Reading an antibody interface on a bacterial thioredoxin

The surface covered by this antibody Fv was a helical stretch, rich in lysine and arginine, and its neighbouring loops on the thiol reductase thioredoxin of Marivirga lumbricoides. All structures and binding effects described here were predicted by computation, and none was measured.

Target sequence: MIELTEDNLKEIVETNDMVMVQYGATWCGNCKITKPKFRRLGDENENIKFVYVDAEKLPNSRALAEVSNLPTFAGFRNGKLVNSVAGNKPSIITDLLNEVTNN

Starting design: VH: QVQLQQSGAELMKPGASVKISCKATGYTSTTYFMAWVKQRPGHGLEWIGEIFLGYGKTNYNEKFKGKATFTADTSSNTAYMQLSSLTSEDSAVYYCARSDDLYNAFEYWGQGTTLTVSS VL: DIQMTQTTSSLSASLGDRVTISCRASQDIDGYVNWYQQKPDGTVKLLIYYTDRLQSGVPSRFSGSGSGTDYSLTISNLEQEDIATYFCQQFLDNRITFGGGTKLEIK

Folding the sequences together gives this model.
Amino acid sequence: MIELTEDNLKEIVETNDMVMVQYGATWCGNCKITKPKFRRLGDENENIKFVYVDAEKLPNSRALAEVSNLPTFAGFRNGKLVNSVAGNKPSIITDLLNEVTNN
Amino acid sequence: QVQLQQSGAELMKPGASVKISCKATGYTSTTYFMAWVKQRPGHGLEWIGEIFLGYGKTNYNEKFKGKATFTADTSSNTAYMQLSSLTSEDSAVYYCARSDDLYNAFEYWGQGTTLTVSS
Amino acid sequence: DIQMTQTTSSLSASLGDRVTISCRASQDIDGYVNWYQQKPDGTVKLLIYYTDRLQSGVPSRFSGSGSGTDYSLTISNLEQEDIATYFCQQFLDNRITFGGGTKLEIK
């Protein structure tokens, strides 16, 4: 899992076949619930880039998906957004990952 | 080094209020949650709630709403918990603890503050 | 609230033993469990996070396991310094709960 420090998610999405993103913030309690599962899935799927984005600090990276609530998860394949989903259930991440890998 | 230093033991009368402090050193306190935990003999550990020092956002265990109030002083890196309307059930050891941002794991704990409420 | 139950409140063992401490959640918590050691002087340390991940500086004789509702902390080759009370803690929701604790004593 990469914790993004530069506002360059677009470059990562364009240079990797499959990218999973969690949008969050340091004050976000629901983000704390989902982040452990997001990291575990990243460790288990080393062929897919898992990126954590602070949606308050990184506006250009935020703009790649529709982020109105936190956490929001976005899946990218071949530089294109597959889907974005907001929610605090860890199963959202697994379901989105299946969408990305099956697209 | 991360350290959490709590204020000393308190002996209080029923009906009073008390304020317990937790001073953080060795990290930027405004980017972390500080949790408060109660321990009575025979009752184990009870999470009272937490405060995000940067914004002052609080999350309370419903059991402690109206009993506990969290505040912080960012200039001194100190979190506070006030307990009101004290009863003998408030007699306990109280800990502050810093949770991490990934696992809600309390990696750093204060030394504890013993509160005794007696008539 | 998600309740965490440690049905064994006290456990006696000998030096060198393998000890397993159990914790049960009231619902599936998907491995969202941490383990703590509280020494007799009140000092609390994190041992294991997220089911089975060893905290930095914790001896490798400590391990965690489990899934669903059932989780365990195992101490291999018990040492004198392991005399403590052990707590599990869930973090699946935003209302943290702890198990009741298991006190480990030497015979």

Numbering runs sequentially along each chain. Binder residues are marked heavy or light, and unmarked residues belong to the target.

At the start, heavy F33, F52 and Y55 gathered around W27, and heavy E50 formed a salt bridge with K32. Heavy Y103 and light Y32, Y50 and F91 surrounded P36, while light D30 paired with K37. Each variant was made from, and compared with, the best design so far.

1. The takeaway for light L92Y was that predicted binding deteriorated. The leucine, in CDR-L3, had only grazed I33 and P90, and with tyrosine the complex could not be placed reliably. The larger ring may have fitted poorly in these surroundings, but no contacts were available to show why. The starting design was kept.

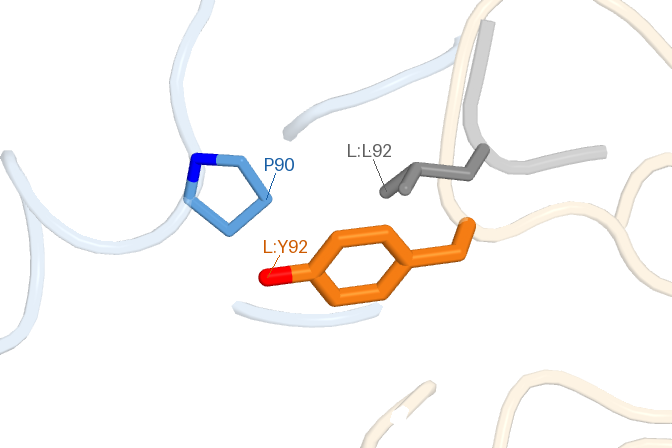
Light L92Y is shown near P90, with the old side chain gray, the new one orange and target residues blue. Only one of the repeated predictions is pictured each time, with dashes for its possible hydrogen bonds; some don't hold up in repeat predictions, and the text doesn't count them.

2. Heavy L102D with light D93M was likely an improvement in predicted binding. In CDR-H3, the leucine had rested against K35 and R39. Aspartate kept the K35 packing and formed salt bridges with both, although it lay near the like-charged E3. Light 93 only brushed I33 before and after, and light R53 no longer sat close to R39. Charge pairing is the plausible explanation, though neither mutation was tested alone. Both were carried forward.

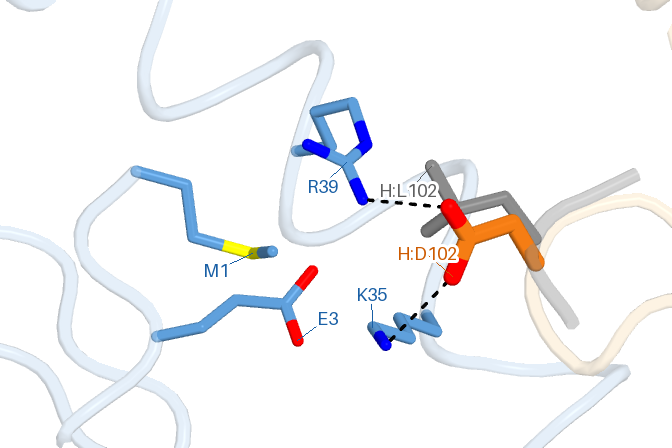
Heavy L102D is shown with M1, E3, K35 and R39.

3. With heavy F52Y and S99V present, the binder's modelled hold stayed about the same. The tyrosine, in CDR-H2, kept the ring's packing against T26 and W27 and added a hydrogen bond to T26. Valine reached K32, where serine had made no lasting contact. However, heavy N104 lost its hydrogen bond to K32 and heavy D102 its packing against K35, so gains and losses may have cancelled. Neither mutation was kept.

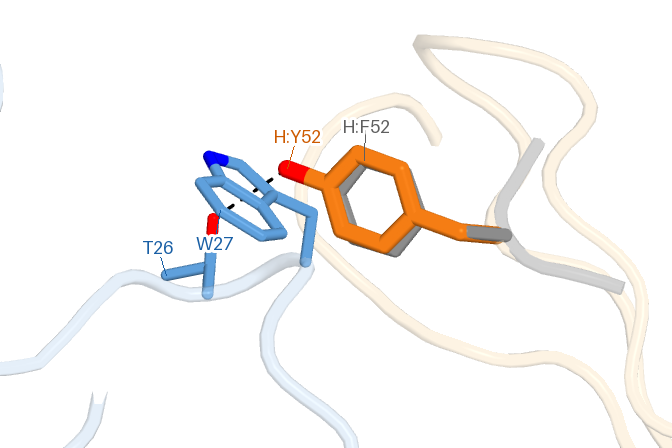
Heavy F52Y is shown beside T26 and W27.

4. The sequence containing heavy F52V and N104G was predicted to bind about as tightly as the best design so far. The smaller residues gave up the packing against T26 and W27 and the hydrogen bond to K32, respectively, while heavy T31 came to rest against T26. Neither lost interaction seemed essential, and the pair was not adopted.

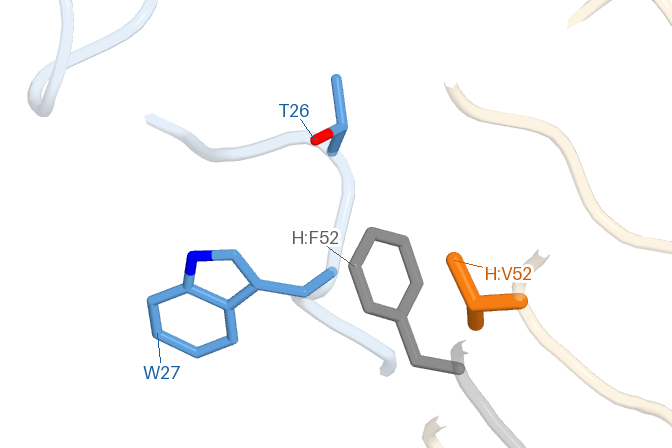
Heavy F52V is shown beside T26 and W27.

5. For heavy E50R and Y103G with light D30I and R53N, the takeaway was a steep fall in predicted binding. No dependable pose emerged. The original residues had formed salt bridges with K32, K37 and D43, and heavy Y103 had covered P36. Putting arginine where an acid had faced K32 may have been especially costly, but the blame could not be divided. The set was discarded.

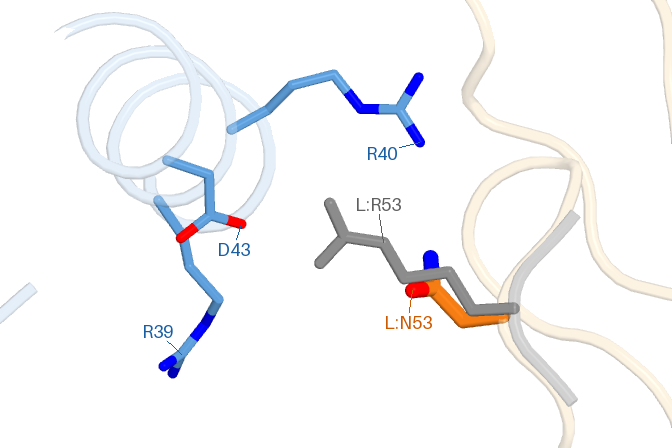
Light R53N is overlaid on the earlier pose with R39, R40 and D43.

6. Heavy F52Y, Y103W and N104S with light D30T were likely a major setback, according to the prediction. The binding pose became uncertain. Heavy Y52 and a smaller residue at heavy 104 had each been tolerated in other combinations. That pointed toward the bulkier tryptophan at P36 or the loss of the light D30 charge opposite K37. None was retained.

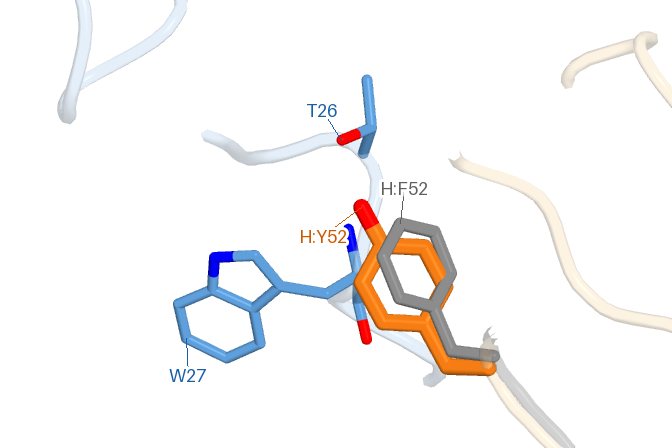
Heavy F52Y is overlaid on the earlier pose with T26 and W27.

7. Once heavy D102T, Y103F and N104R and light L92R were present, the predicted hold loosened sharply. There was no trustworthy pose to inspect. Threonine could not form the salt bridges to K35 and R39, and phenylalanine removed a hydroxyl from the ring on P36. Arginines replaced the partners of K32 and P90, bringing positive charge to an already basic surface, so repulsion was a reasonable suspect. The variant was dropped.

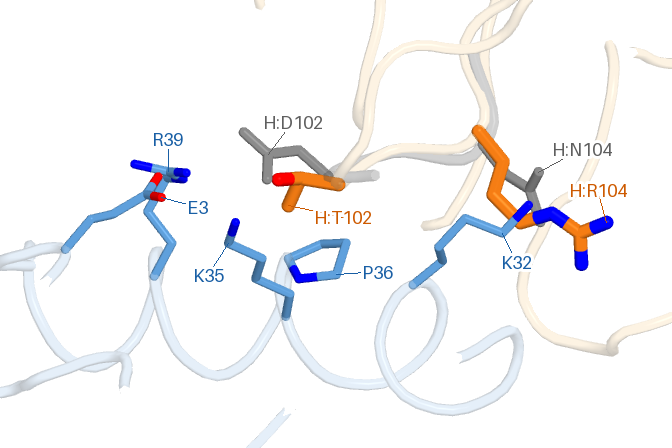
Heavy D102T and N104R are overlaid on the earlier pose with E3, K32, K35, P36 and R39.

8. The sequence containing heavy F33W, D102K and N104W and light Y32R bound far more loosely in the prediction. Its position on the target was unresolved. Tryptophans replaced residues touching K32, possibly crowding it, and lysine reversed the charge facing K35 and R39. Light Y32, in CDR-L1, had hydrogen-bonded to the I33 backbone and lain against P36, K37 and P90. Any of these mutations could have mattered, and all were set aside.

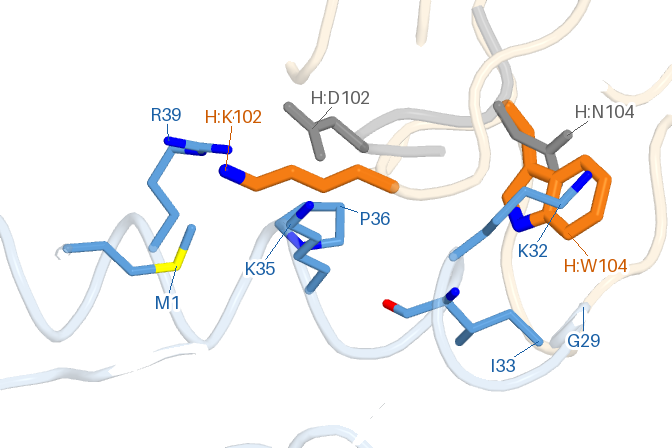
Heavy D102K and N104W are overlaid on the earlier pose with M1, G29, K32, I33, K35, P36 and R39.

9. The takeaway for heavy F52Y, Y55F and D102F with light R53K was that computed binding held roughly steady. Heavy Y52 again bonded to T26, and heavy F55 still met W27. Heavy F102 traded salt bridges for packing against E3, K35 and R39, whose long side chains offer nonpolar surface as well as charge. Light K53 lost both the D43 salt bridge and the unfavourable closeness to R40. An acid at heavy 102 thus appeared replaceable in this company, but the best design so far stood.

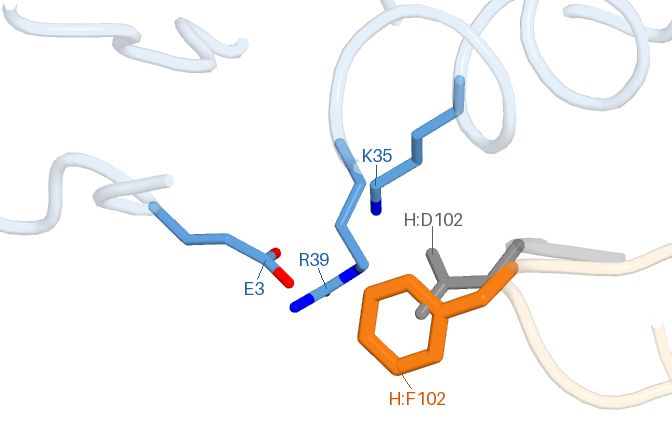
Heavy D102F is shown with E3, K35 and R39.

10. Heavy F33Q and D102F with light Y32A and R53K were likely a severe setback for modelled binding. No convincing complex was found. Since heavy D102F and light R53K had been tolerated in variant 9, suspicion fell on the lost rings: heavy F33 against W27 and K32, and light Y32 against P36, K37 and P90. Nothing was carried forward.

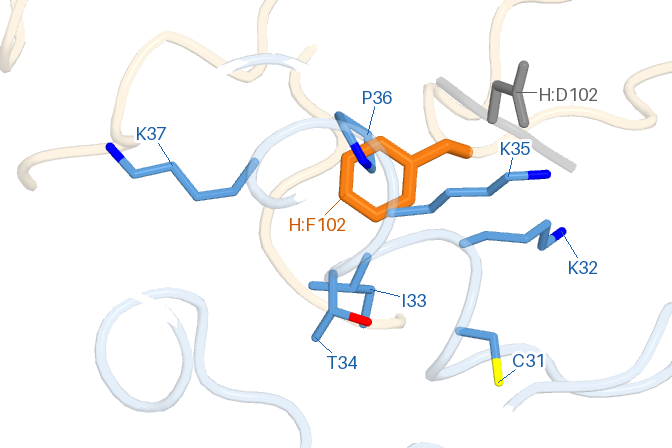
Heavy D102F is overlaid on the earlier pose with the target stretch from C31 to K37.

11. With heavy Y103V and light D30R in place, the expected hold loosened greatly. The model settled on no clear pose. Valine offered less surface than tyrosine for covering P36, and arginine put a positive charge where aspartate had paired with K37. These positions had also changed together in variants 5 and 6, so their effects remained entangled. The pair was rejected.

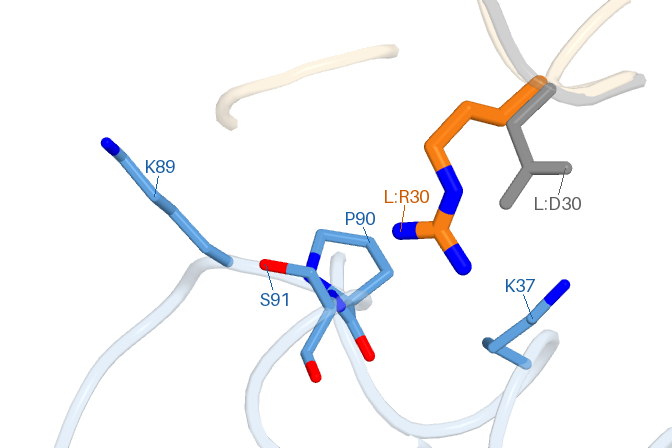
Light D30R is overlaid on the earlier pose with K37, K89, P90 and S91.

12. The sequence containing heavy F52Y alone was predicted to bind with essentially unchanged tightness. The ring still lay against T26 and W27, its hydroxyl bonded to T26, and light Y50 gained contact with K37. A new hydrogen bond often earns little because both partners must give up bonds to water, which may have applied here. The mutation was not kept at this step.

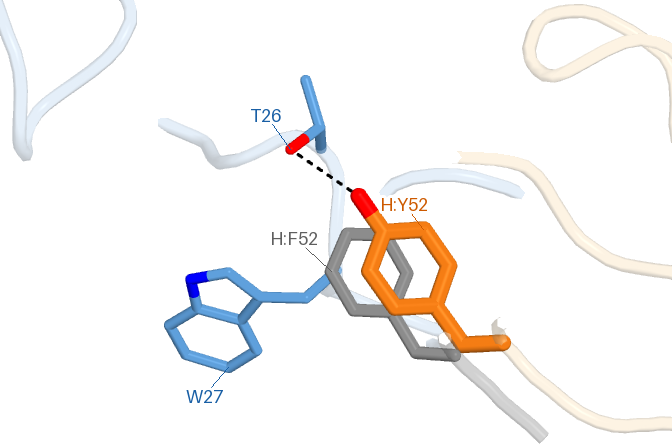
Heavy F52Y is shown with T26 and W27.

13. The takeaway for light Y32N was that predicted binding deteriorated drastically. This single mutation left no reliable pose. Asparagine can form hydrogen bonds, but it is shorter than tyrosine and has no broad ring. It probably could neither reach the I33 backbone nor cover P36, K37 and P90. This also offered an explanation for variants 8 and 10, and the tyrosine stayed.

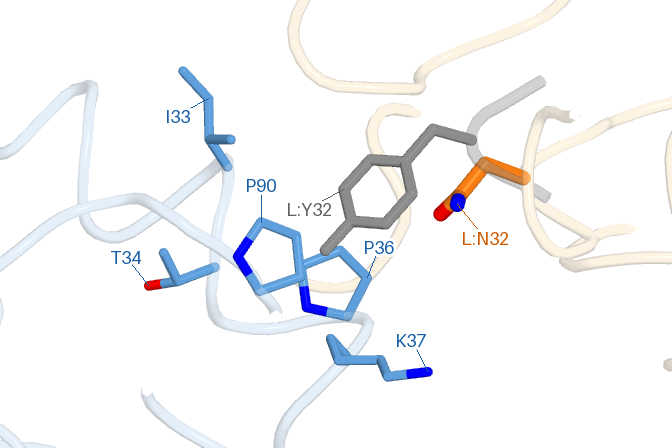
Light Y32N is shown with I33, T34, P36, K37 and P90.

14. Light Y32D with N94Y was likely a large setback in computed binding. Again the pose was in doubt. Light N94, in CDR-L3, had bonded to N30 and touched I33, but variant 13 suggested that losing light Y32 was explanation enough. An acid near K37 apparently could not stand in for the ring. Both mutations were left behind.

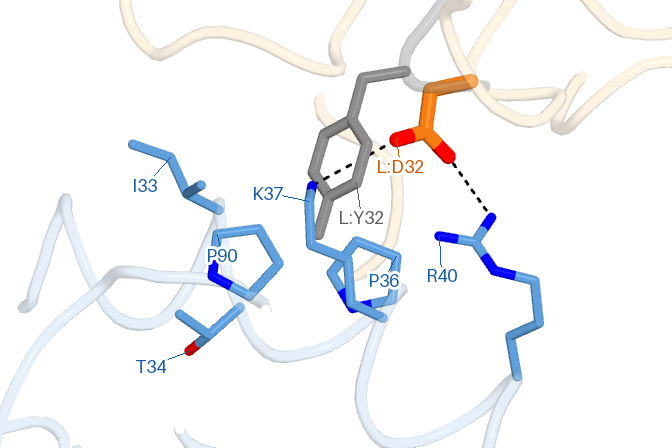
Light Y32D is shown with I33, T34, P36, K37, R40 and P90.

15. When heavy F52Y and light G31L, L92Y and N94Y were present, the predicted hold tightened. Light L31 reached R40, where glycine had made no steady contact. Light Y92 took over the leucine's contact with P90, and light Y94 exchanged the N30 hydrogen bond for packing against G29 while still touching I33. Heavy Y52 bonded to T26, and light R53 lost its D43 salt bridge. Broader light-chain packing may explain the gain, since heavy F52Y alone had been neutral. Light L92Y had hurt in variant 1, so its effect either depended on context or was outweighed. All four were carried forward.

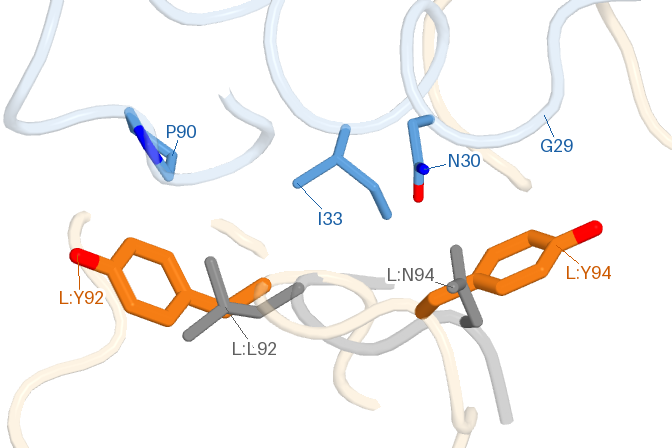
Light N94Y and L92Y are shown with G29, N30, I33 and P90.

16. The sequence containing heavy Y52F and N104R and light Y50V and Y94F was predicted to bind much more loosely. It yielded no credible pose. Heavy F52 had served in earlier designs, and light F94 retained a ring that could meet G29 and I33. The likelier causes were arginine facing K32 and the loss of the light Y50 ring from P36, though neither was isolated. The set was not kept.

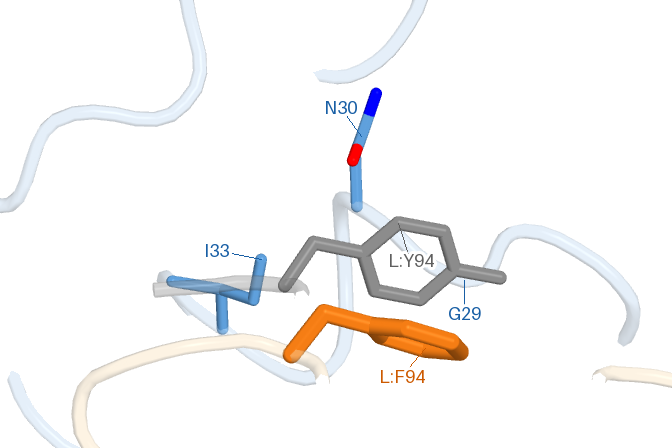
Light Y94F is shown with G29, N30 and I33.

17. The takeaway for light I96L was that predicted binding improved. Neither residue made lasting contact with the target, but nearby light Y94 gained a hydrogen bond to the G29 backbone. Moving the side chain's branch point may have let CDR-L3 settle differently, although the contacts did not establish this. The mutation was carried forward.

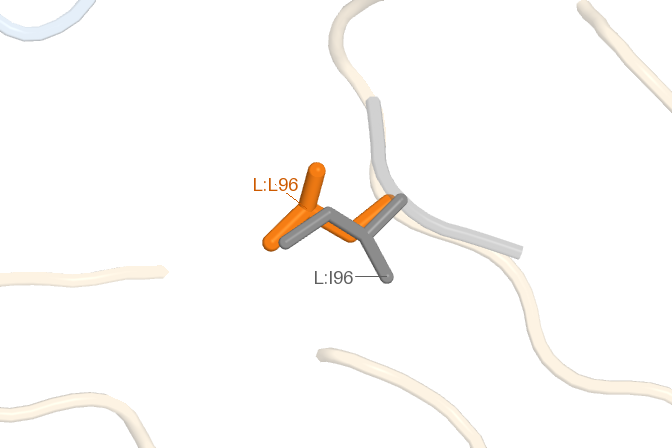
Light I96L is shown with no target residue close enough to draw.

18. Heavy N104F with light Y32G was likely a major setback for predicted binding. The complex could not be positioned with confidence. Phenylalanine could not keep the hydrogen bond to K32. Glycine removed the ring from a residue that had by then bonded to the backbones of I33 and K37 and covered I33, P36, K37 and P90. Given variant 13, that loss probably sufficed, and the pair was discarded.

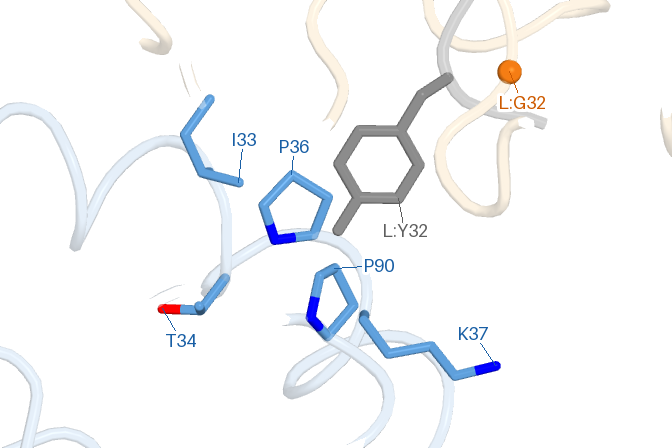
Light Y32G is overlaid on the earlier pose with I33, T34, P36, K37 and P90.

The best design overall was variant 17, carrying heavy F52Y and L102D and light G31L, L92Y, D93M, N94Y and I96L. It was predicted to bind far better than the start, with a confidently modelled interface.

Final design: VH: QVQLQQSGAELMKPGASVKISCKATGYTSTTYFMAWVKQRPGHGLEWIGEIYLGYGKTNYNEKFKGKATFTADTSSNTAYMQLSSLTSEDSAVYYCARSDDDYNAFEYWGQGTTLTVSS VL: DIQMTQTTSSLSASLGDRVTISCRASQDIDLYVNWYQQKPDGTVKLLIYYTDRLQSGVPSRFSGSGSGTDYSLTISNLEQEDIATYFCQQFYMYRLTFGGGTKLEIK

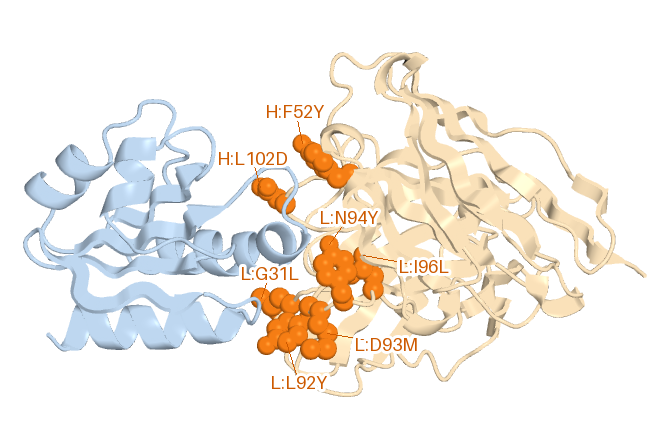
The final complex is shown with the target pale blue, the binder pale orange and side chains that differ from the start as orange spheres.

For this target, the predictions favoured aromatic cover over the helix around P36. Tyrosine at light 32 had the clearest support, as every variant replacing it fared far worse. Heavy Y103 and light Y50 and F91 completed that cover, and heavy F33 and Y55 met W27, though none was tested alone. The favoured design also placed acids opposite the basic residues: heavy E50 at K32, heavy D102 at K35 and R39, and light D30 at K37 and R40. Heavy 102 tolerated phenylalanine in one combination, and heavy 52 appeared permissive.

Around this core, the predictions favoured the combination of light L31, Y92 and Y94, reaching R40, P90, G29 and I33, with leucine at light 96 behind them. They weighed against stripping rings from around P36, against bulky residues at heavy 104, and against new positive charges facing K32, K35, K37 or R39, although these last two warnings rested on variants with several mutations.